Client: What surface of the target does this nanobody cover?

Consultant: A mostly helical face of a bacterial HPt domain-containing protein, where acidic side chains lie among alanines, leucines and a histidine.

Client: The target sequence is: MGQIWTIDDLADRGFVVEDGLEMCAGDEELYLEVLEEALAEGEEKIPLLRRLYEQKDYEGYLVEVHGLKNAMRSIGANHLSEAAKIQEFAVKEQTYEKIDENVEALLLEYQDVVDTLKELFRS

The starting nanobody is: QVQLVESGGGLVQPGGSLRLSCVASGFTFPVLYDNWFRQAPGKEREFVAGVSSNEGRTYYADSVKGRFTVSRDDAKNTVYLQMNSLKPEDTGVYYCKREDSDGGDSLWGQGTQVTVSS

Predicted structure:
């Protein structure tokens, strides 16, 4: 049994909670709904991104990291959003070595975000 | 332009330990990741461990979890990889690579050789 988490505890994991709340017009209930949606999406998108990368499907990868950038920004996960933005640029610029250099760290950070959200919604 | 210089490799017996250092010089924006990679002869470079600027969180490949520890000393602009319980399959050239928030490149260095052999 872990501790009960609140949205304020997300800050210890690097979330900028104020930014996420601002995107929700300060509505905490809405923010929690968006966080829960992000959790569900992350559980599906992590294996999807890995598969797209391994298949060298860079067009599909681009779509998904673009979406990741926006989804993470909307919840205040700004570090992962910035990492996804750089992946997006690397695909657009066809600098695929840069993707190879960072994809593992990005996916592990995404899993860390998902695990953090799991703690928040554990009950 | 960021230059990274790896050091600390050597020949060690199975079960031994080594500590690698990666010293960064040149202009740096805030770091997103400092990653360690390794490359065995005839194989592709593979991710080993990384540390992010997100609260200093660390990440590890499954093959090294529990044996390796990555860390960063911002005052010295240095990244470390503490390698314990070394195995022959850890043999290879170890490289560090930096990703900054501006998307700038660090150049691959020459790496540092780690050889685990009885």
């Amino acid at each position: 049994m872990g501790q009960i988490w609140t949205i304020d505890d997300l800050a210890d994991r690097g979330f900028v909670v104020e930014d996420g709340l601002e995107m929700c017009a300060g509505d905490e209930e809405l923010y929690l709904e968006v966080l829960e949606e992000a959790l569900a999406e992350g559980e599906e998108k992590i294996p999807l991104l890995r598969r797209l990368y391994e298949q060298k499907d860079y067009e599909g990868y681009l779509v998904e990291v673009h979406g990741l950038k926006n989804a993470m920004r909307s919840i205040g996960a700004n570090h992962l959003s910035e990492a996804a933005k750089i992946q997006e640029f690397a695909v657009k610029e066809q600098t695929y070595e840069k993707i190879d250099e960072n994809v593992e760290a990005l996916l592990l950070e995404y899993q860390d975000v998902v695990d953090t959200l799991k703690e928040l919604f554990r009950s | 332009q960021v230059q990274l210089v790896e050091s600390g490799g050597g020949l060690v017996q199975p079960g031994g330990s080594l500590r690698l250092s990666c010293v960064a010089s040149g202009f740096t924006f805030p770091v997103l990741y400092d990653n360690w990679f390794r490359q065995a002869p005839g194989k592709e470079r593979e991710f080993v461990a990384g540390v992010s600027s997100n609260e200093g969180r660390t990440y590890y490949a499954d093959s090294v979890k529990g044996r390796f520890t990555v860390s960063r000393d911002d005052a010295k602009n240095t990244v470390y990889l503490q390698m314990n319980s070394l195995k022959p399959e850890d043999t290879g050239v170890y490289y560090c690579k930096r990703e900054d928030s501006d998307g700038g490149d660090s150049l691959w260095g020459q790496g540092t050789q780690v050889t685990v052999s009885s």

How are its replacements judged?

Consultant: Every structure and outcome here is computed, with nothing measured in a laboratory. Each step is compared with the incumbent, the best design so far. Numbering is sequential along each chain, not by an antibody scheme.

Client: What does Arg57Tyr+Lys97His do? Arg57 in CDR2 forms a salt bridge with target Asp112, and Lys97 in CDR3 forms one with target Glu101.

Consultant: The predicted effect is strongly negative. The nanobody cannot be placed reliably. Giving up positive charges on this acidic face is a plausible cause, though this step cannot divide the blame.

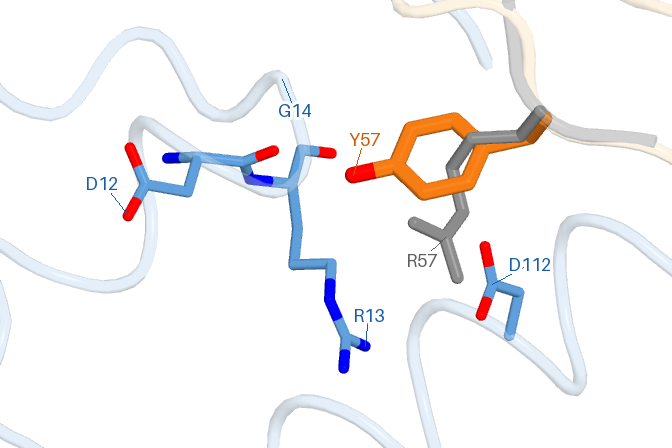
Arg57Tyr overlaid on the earlier pose, with the old side chain gray, the new one orange, and target Asp12, Arg13, Gly14 and Asp112 blue. Throughout, dashed lines are the polar contacts of just the one model drawn; the text follows the consensus of the predictions, so the two can differ.

Client: And Ser52Pro in CDR2, where the serine only grazes target His79?

Consultant: It ranks far worse. Proline rests against His79, but binder Tyr59 loses target Glu109 and Asp112. The rigid ring may shift how the loop sits.

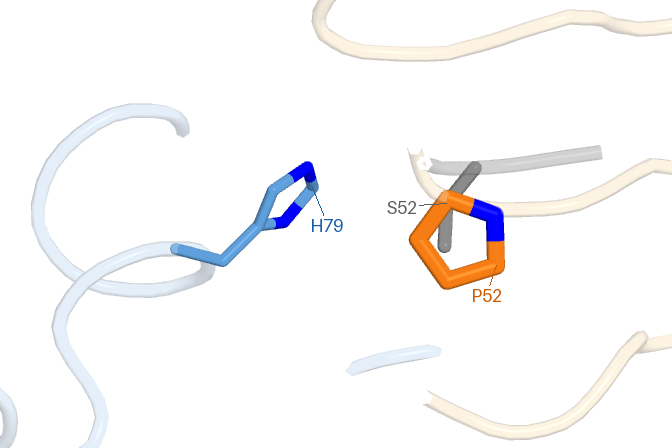
Ser52Pro beside target His79.

Client: What about Glu55Ser? This CDR2 glutamate just skims target Ala11 through Gly14.

Consultant: It is predicted to impair binding greatly. Serine brushes only Gly14, and binder Gly103 loses its backbone hydrogen bond to target Lys98. The local contacts hardly explain so large a drop.

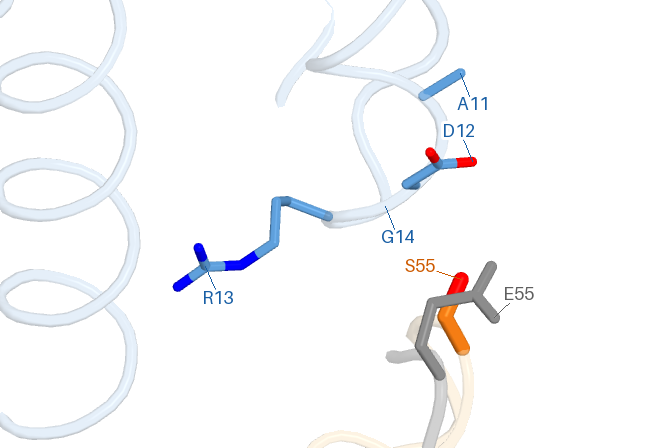
Glu55Ser with target Ala11, Asp12, Arg13 and Gly14.

Client: And Arg57Tyr alone? Besides pairing with target Asp112, the arginine lies near the like charge of target Arg13.

Consultant: That ranks far worse, and no dependable arrangement emerges. The salt bridge probably outweighs any repulsion from Arg13.

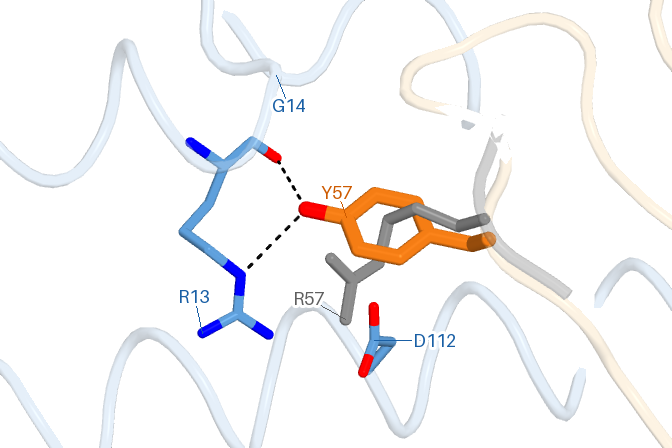
Arg57Tyr with target Arg13, Gly14 and Asp112.

Client: How does Leu32Pro fare? In CDR1, the leucine lies against target His79 and Glu82, and its backbone hydrogen-bonds to His79.

Consultant: The predicted effect is large and negative. Proline keeps the hydrogen bond but leans on target Ile86 instead, while CDR3 loses contacts with target Lys98 and Asn102. Leucine's reach probably covers the histidine better.

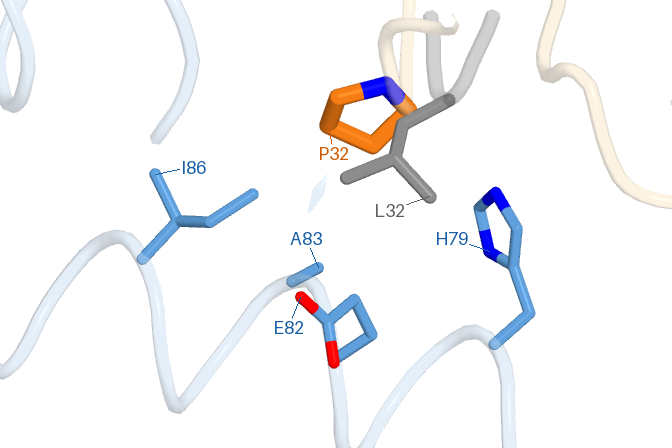
Leu32Pro among target His79, Glu82, Ala83 and Ile86.

Client: What of Ser52Thr, at that light contact with target His79?

Consultant: It ranks far worse, with the binder's placement uncertain. Since proline also fares poorly, there may be little room for anything beyond serine.

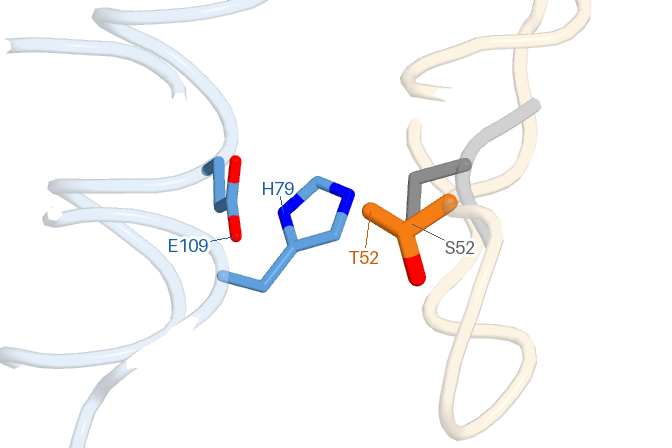
Ser52Thr near target His79 and Glu109.

Client: And Arg57His+Ser101Thr? Arg57 pairs with target Asp112, while Ser101 in CDR3 only brushes target Glu82 and Ile86.

Consultant: This step is predicted to impair binding. Histidine lies against target Arg13 without the salt bridge, and binder Tyr59 also loses Asp112. Threonine stays peripheral, so position 57 is the likelier cause.

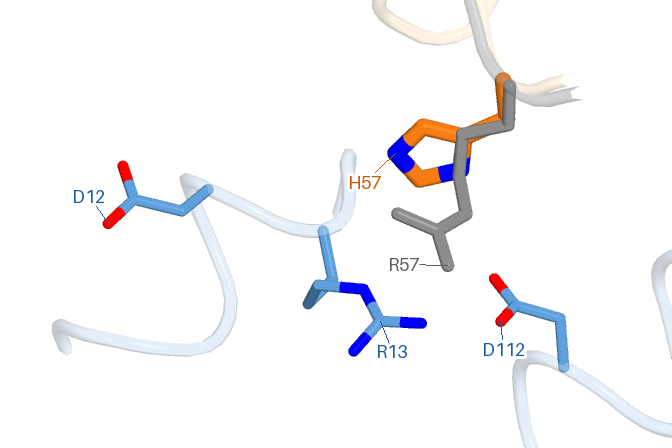
Arg57His with target Asp12, Arg13 and Asp112.

Client: What happens with Asn54Thr+Lys97Ile? Asn54 in CDR2 hydrogen-bonds to the backbone of target Arg13 and touches target His79; Lys97 pairs with target Glu101.

Consultant: The pair ranks far worse and yields no trustworthy complex. Threonine may be too short for the hydrogen bond, and isoleucine cannot form a salt bridge; either could matter.

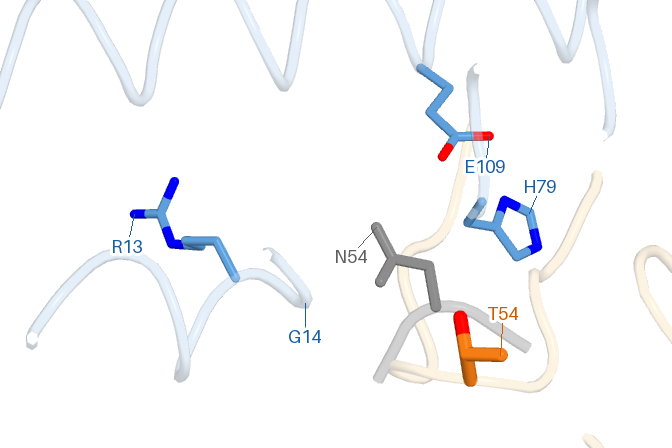
Asn54Thr overlaid on the earlier pose, with target Arg13, Gly14, His79 and Glu109.

Client: And Asp100Ser+Ser101Arg in CDR3? Both old residues graze target Ile86, and Ser101 also grazes target Glu82.

Consultant: The predicted effect is positive, and this becomes the incumbent. Binder Arg101 forms a salt bridge with Glu82, while Ser100 stays marginal. Binder Leu32 trades Glu82 for target Ala83, and binder Trp108 loses its hydrogen bond to target Glu101. Both replacements make the loop more positive, which probably suits this surface, but their shares are unknown.

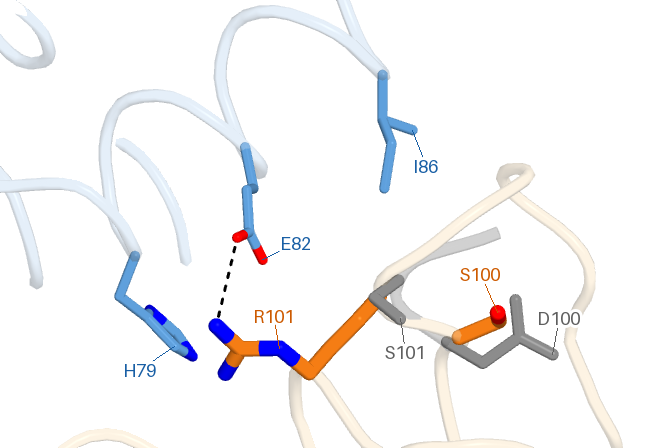
Asp100Ser+Ser101Arg with target His79, Glu82 and Ile86.

Client: What about Tyr33Phe? This CDR1 tyrosine sits against target His79, Ala83 and Ala105 and hydrogen-bonds to target Glu109.

Consultant: It ranks far worse than the new incumbent. The ring keeps His79 and Ala105 but loses Ala83 and the hydrogen bond. An aromatic ring here may need the hydroxyl to anchor it.

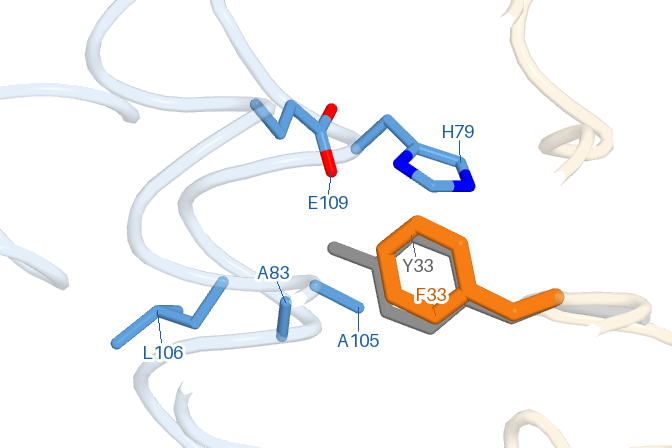
Tyr33Phe among target His79, Ala83, Ala105 and Glu109.

Client: And Tyr33Met, starting from those same contacts?

Consultant: Binding is predicted to be severely impaired. The binder's position is unresolved; a flexible, nonpolar chain may be a poor substitute so near target Glu109.

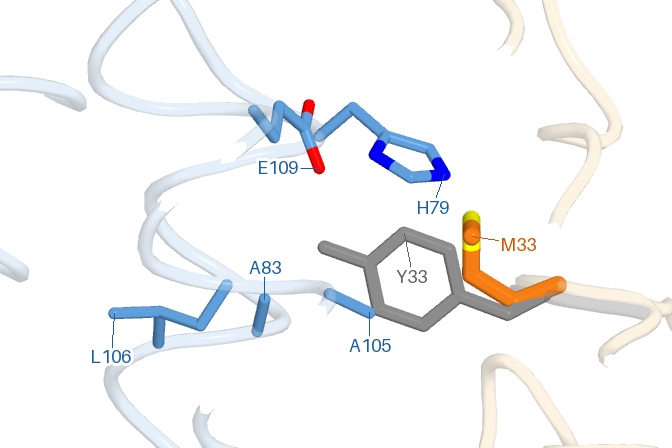
Tyr33Met overlaid on the earlier pose, with target His79, Ala83, Ala105 and Glu109.

Client: How about Asn54Tyr+Gly104Trp? Asn54 bonds to the target's Arg13 backbone and touches its Gly14 and His79. In CDR3, the backbone of Gly104 now hydrogen-bonds to target Lys98.

Consultant: The predicted effect is strongly negative. Both hydrogen bonds disappear, although tyrosine retains Gly14 and His79 and tryptophan reaches target Glu93. Added bulk apparently fails to compensate, though neither replacement is isolated.

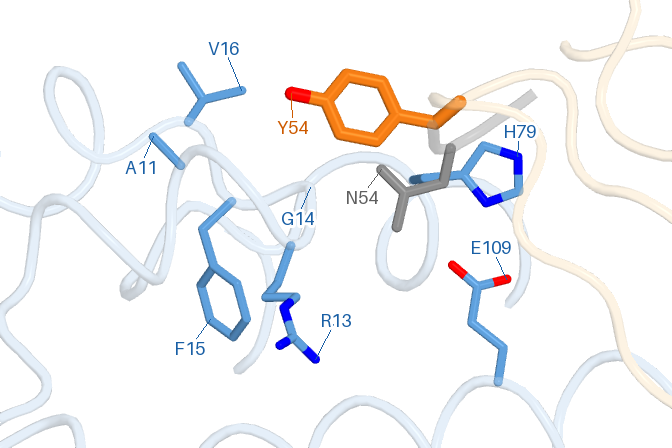
Asn54Tyr with target Arg13, Gly14 and His79.

Client: And Glu99Gln? This CDR3 glutamate has a salt bridge with target Lys98 and a hydrogen bond to target Asn102.

Consultant: It ranks better and is carried forward. Glutamine gives up the salt bridge but keeps the bond to Asn102, and binder Trp108 regains its bond to target Glu101. Shedding negative charge near an acidic face may be worth more than that ion pair.

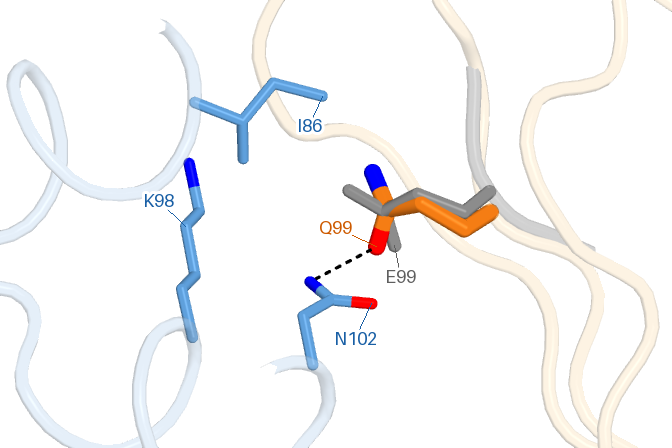
Glu99Gln with target Ile86, Lys98 and Asn102.

Client: What does Tyr33Lys do, where the tyrosine meets target His79, Ala83, Ala105 and Glu109?

Consultant: It ranks far worse, leaving no reliable placement to inspect. A nearby glutamate apparently does not guarantee that a positive charge will fit.

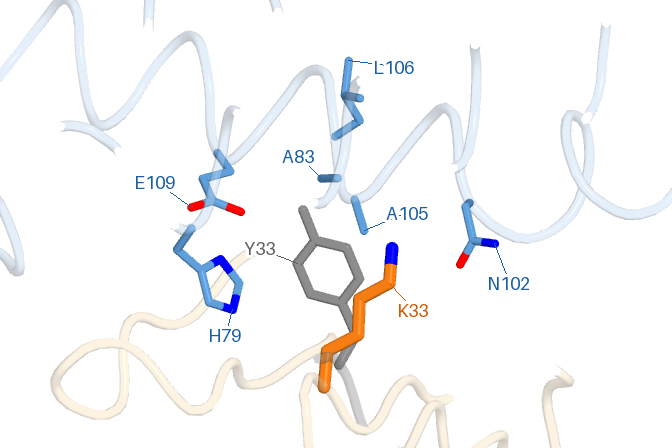
Tyr33Lys overlaid on the earlier pose, with target His79, Ala105 and Glu109.

Client: And Tyr33Asp, in that same niche?

Consultant: The predicted effect is roughly neutral, so the incumbent stays. Aspartate scarcely reaches target His79 and Ala105, but new hydrogen bonds join binder Ser52 to His79 and binder Lys97 to the backbone of target Glu101. These may compensate, though why an acid is tolerated here remains unclear.

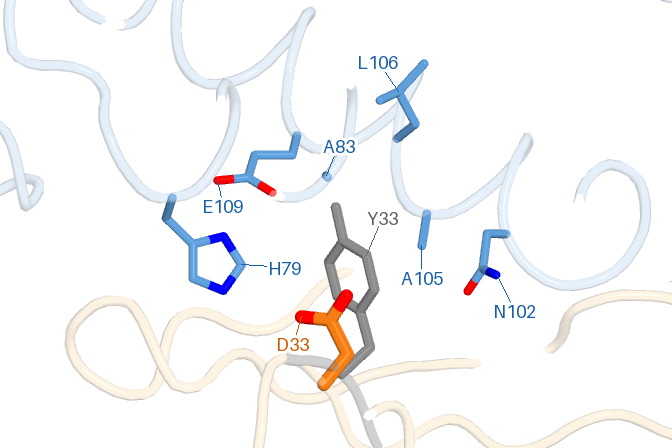
Tyr33Asp with target His79, Ala83, Ala105 and Glu109.

Client: What about Tyr33Phe+Arg57Ile, replacing the partners of target Glu109 and Asp112?

Consultant: Together they are predicted to impair binding greatly. Phenylalanine touches Glu109 without a hydrogen bond, and isoleucine meets only target Arg13. A new salt bridge from binder Arg45 to target Glu97 seems not to offset the lost polar links.

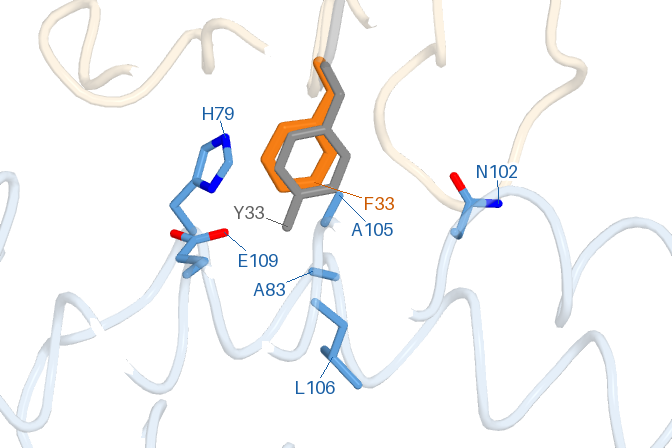
Tyr33Phe with target His79, Ala83, Ala105 and Glu109.

Client: And Gly103Thr? In the incumbent, this CDR3 glycine just skims target Ile86.

Consultant: It is predicted to improve binding and is kept. Target Lys98 gains a hydrogen bond from the threonine's backbone and a salt bridge with binder Asp105. Meanwhile binder Lys97 loses its salt bridge and Gln99 its hydrogen bond. Threonine may steady the loop in a shape that suits Lys98.

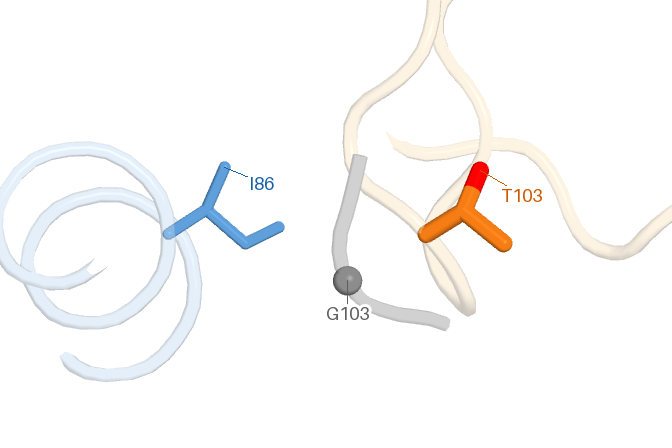
Gly103Thr beside target Ile86.

Client: Which design is best overall?

Consultant: The one carrying Glu99Gln+Asp100Ser+Ser101Arg+Gly103Thr, all in CDR3. It ranks far better than the start, with a confidently predicted interface.

Its sequence is: QVQLVESGGGLVQPGGSLRLSCVASGFTFPVLYDNWFRQAPGKEREFVAGVSSNEGRTYYADSVKGRFTVSRDDAKNTVYLQMNSLKPEDTGVYYCKRQSRDTGDSLWGQGTQVTVSS

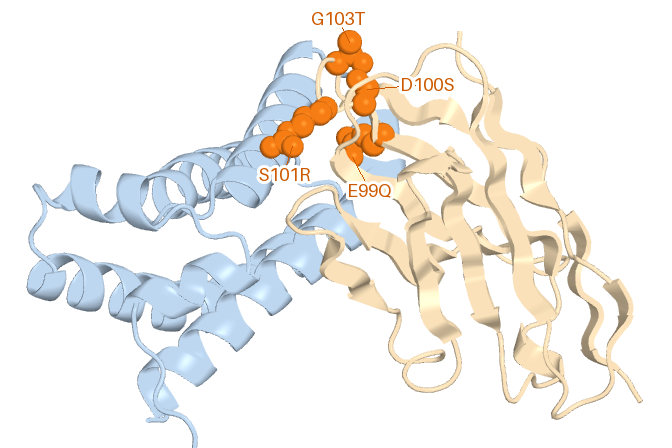
The whole final complex, with the target pale blue, the binder pale orange and side chains that differ from the start as orange spheres.

Client: So what does this target want from a binder?

Consultant: The predictions favor preserving CDR1 and CDR2: binder Leu32, a small Ser52 and hydrogen-bonding Ser53 and Asn54 around target His79, with binder Arg57 pairing with target Asp112. At binder position 33 they favor tyrosine bonded to target Glu109, and of the alternatives tried only aspartate matches it. The binder's aromatic Phe47 and Tyr59 cover target Leu108, and its Lys97 and Trp108 meet target Glu101, though no step isolates their worth.

In CDR3 they favor less negative charge, an arginine facing target Glu82, and a threonine at 103 whose backbone engages target Lys98. They disfavor proline at binder positions 32 and 52, threonine at 52, serine at 55, phenylalanine, methionine or lysine at 33, and giving up Arg57. Even a binder residue with only glancing contacts can be costly to replace.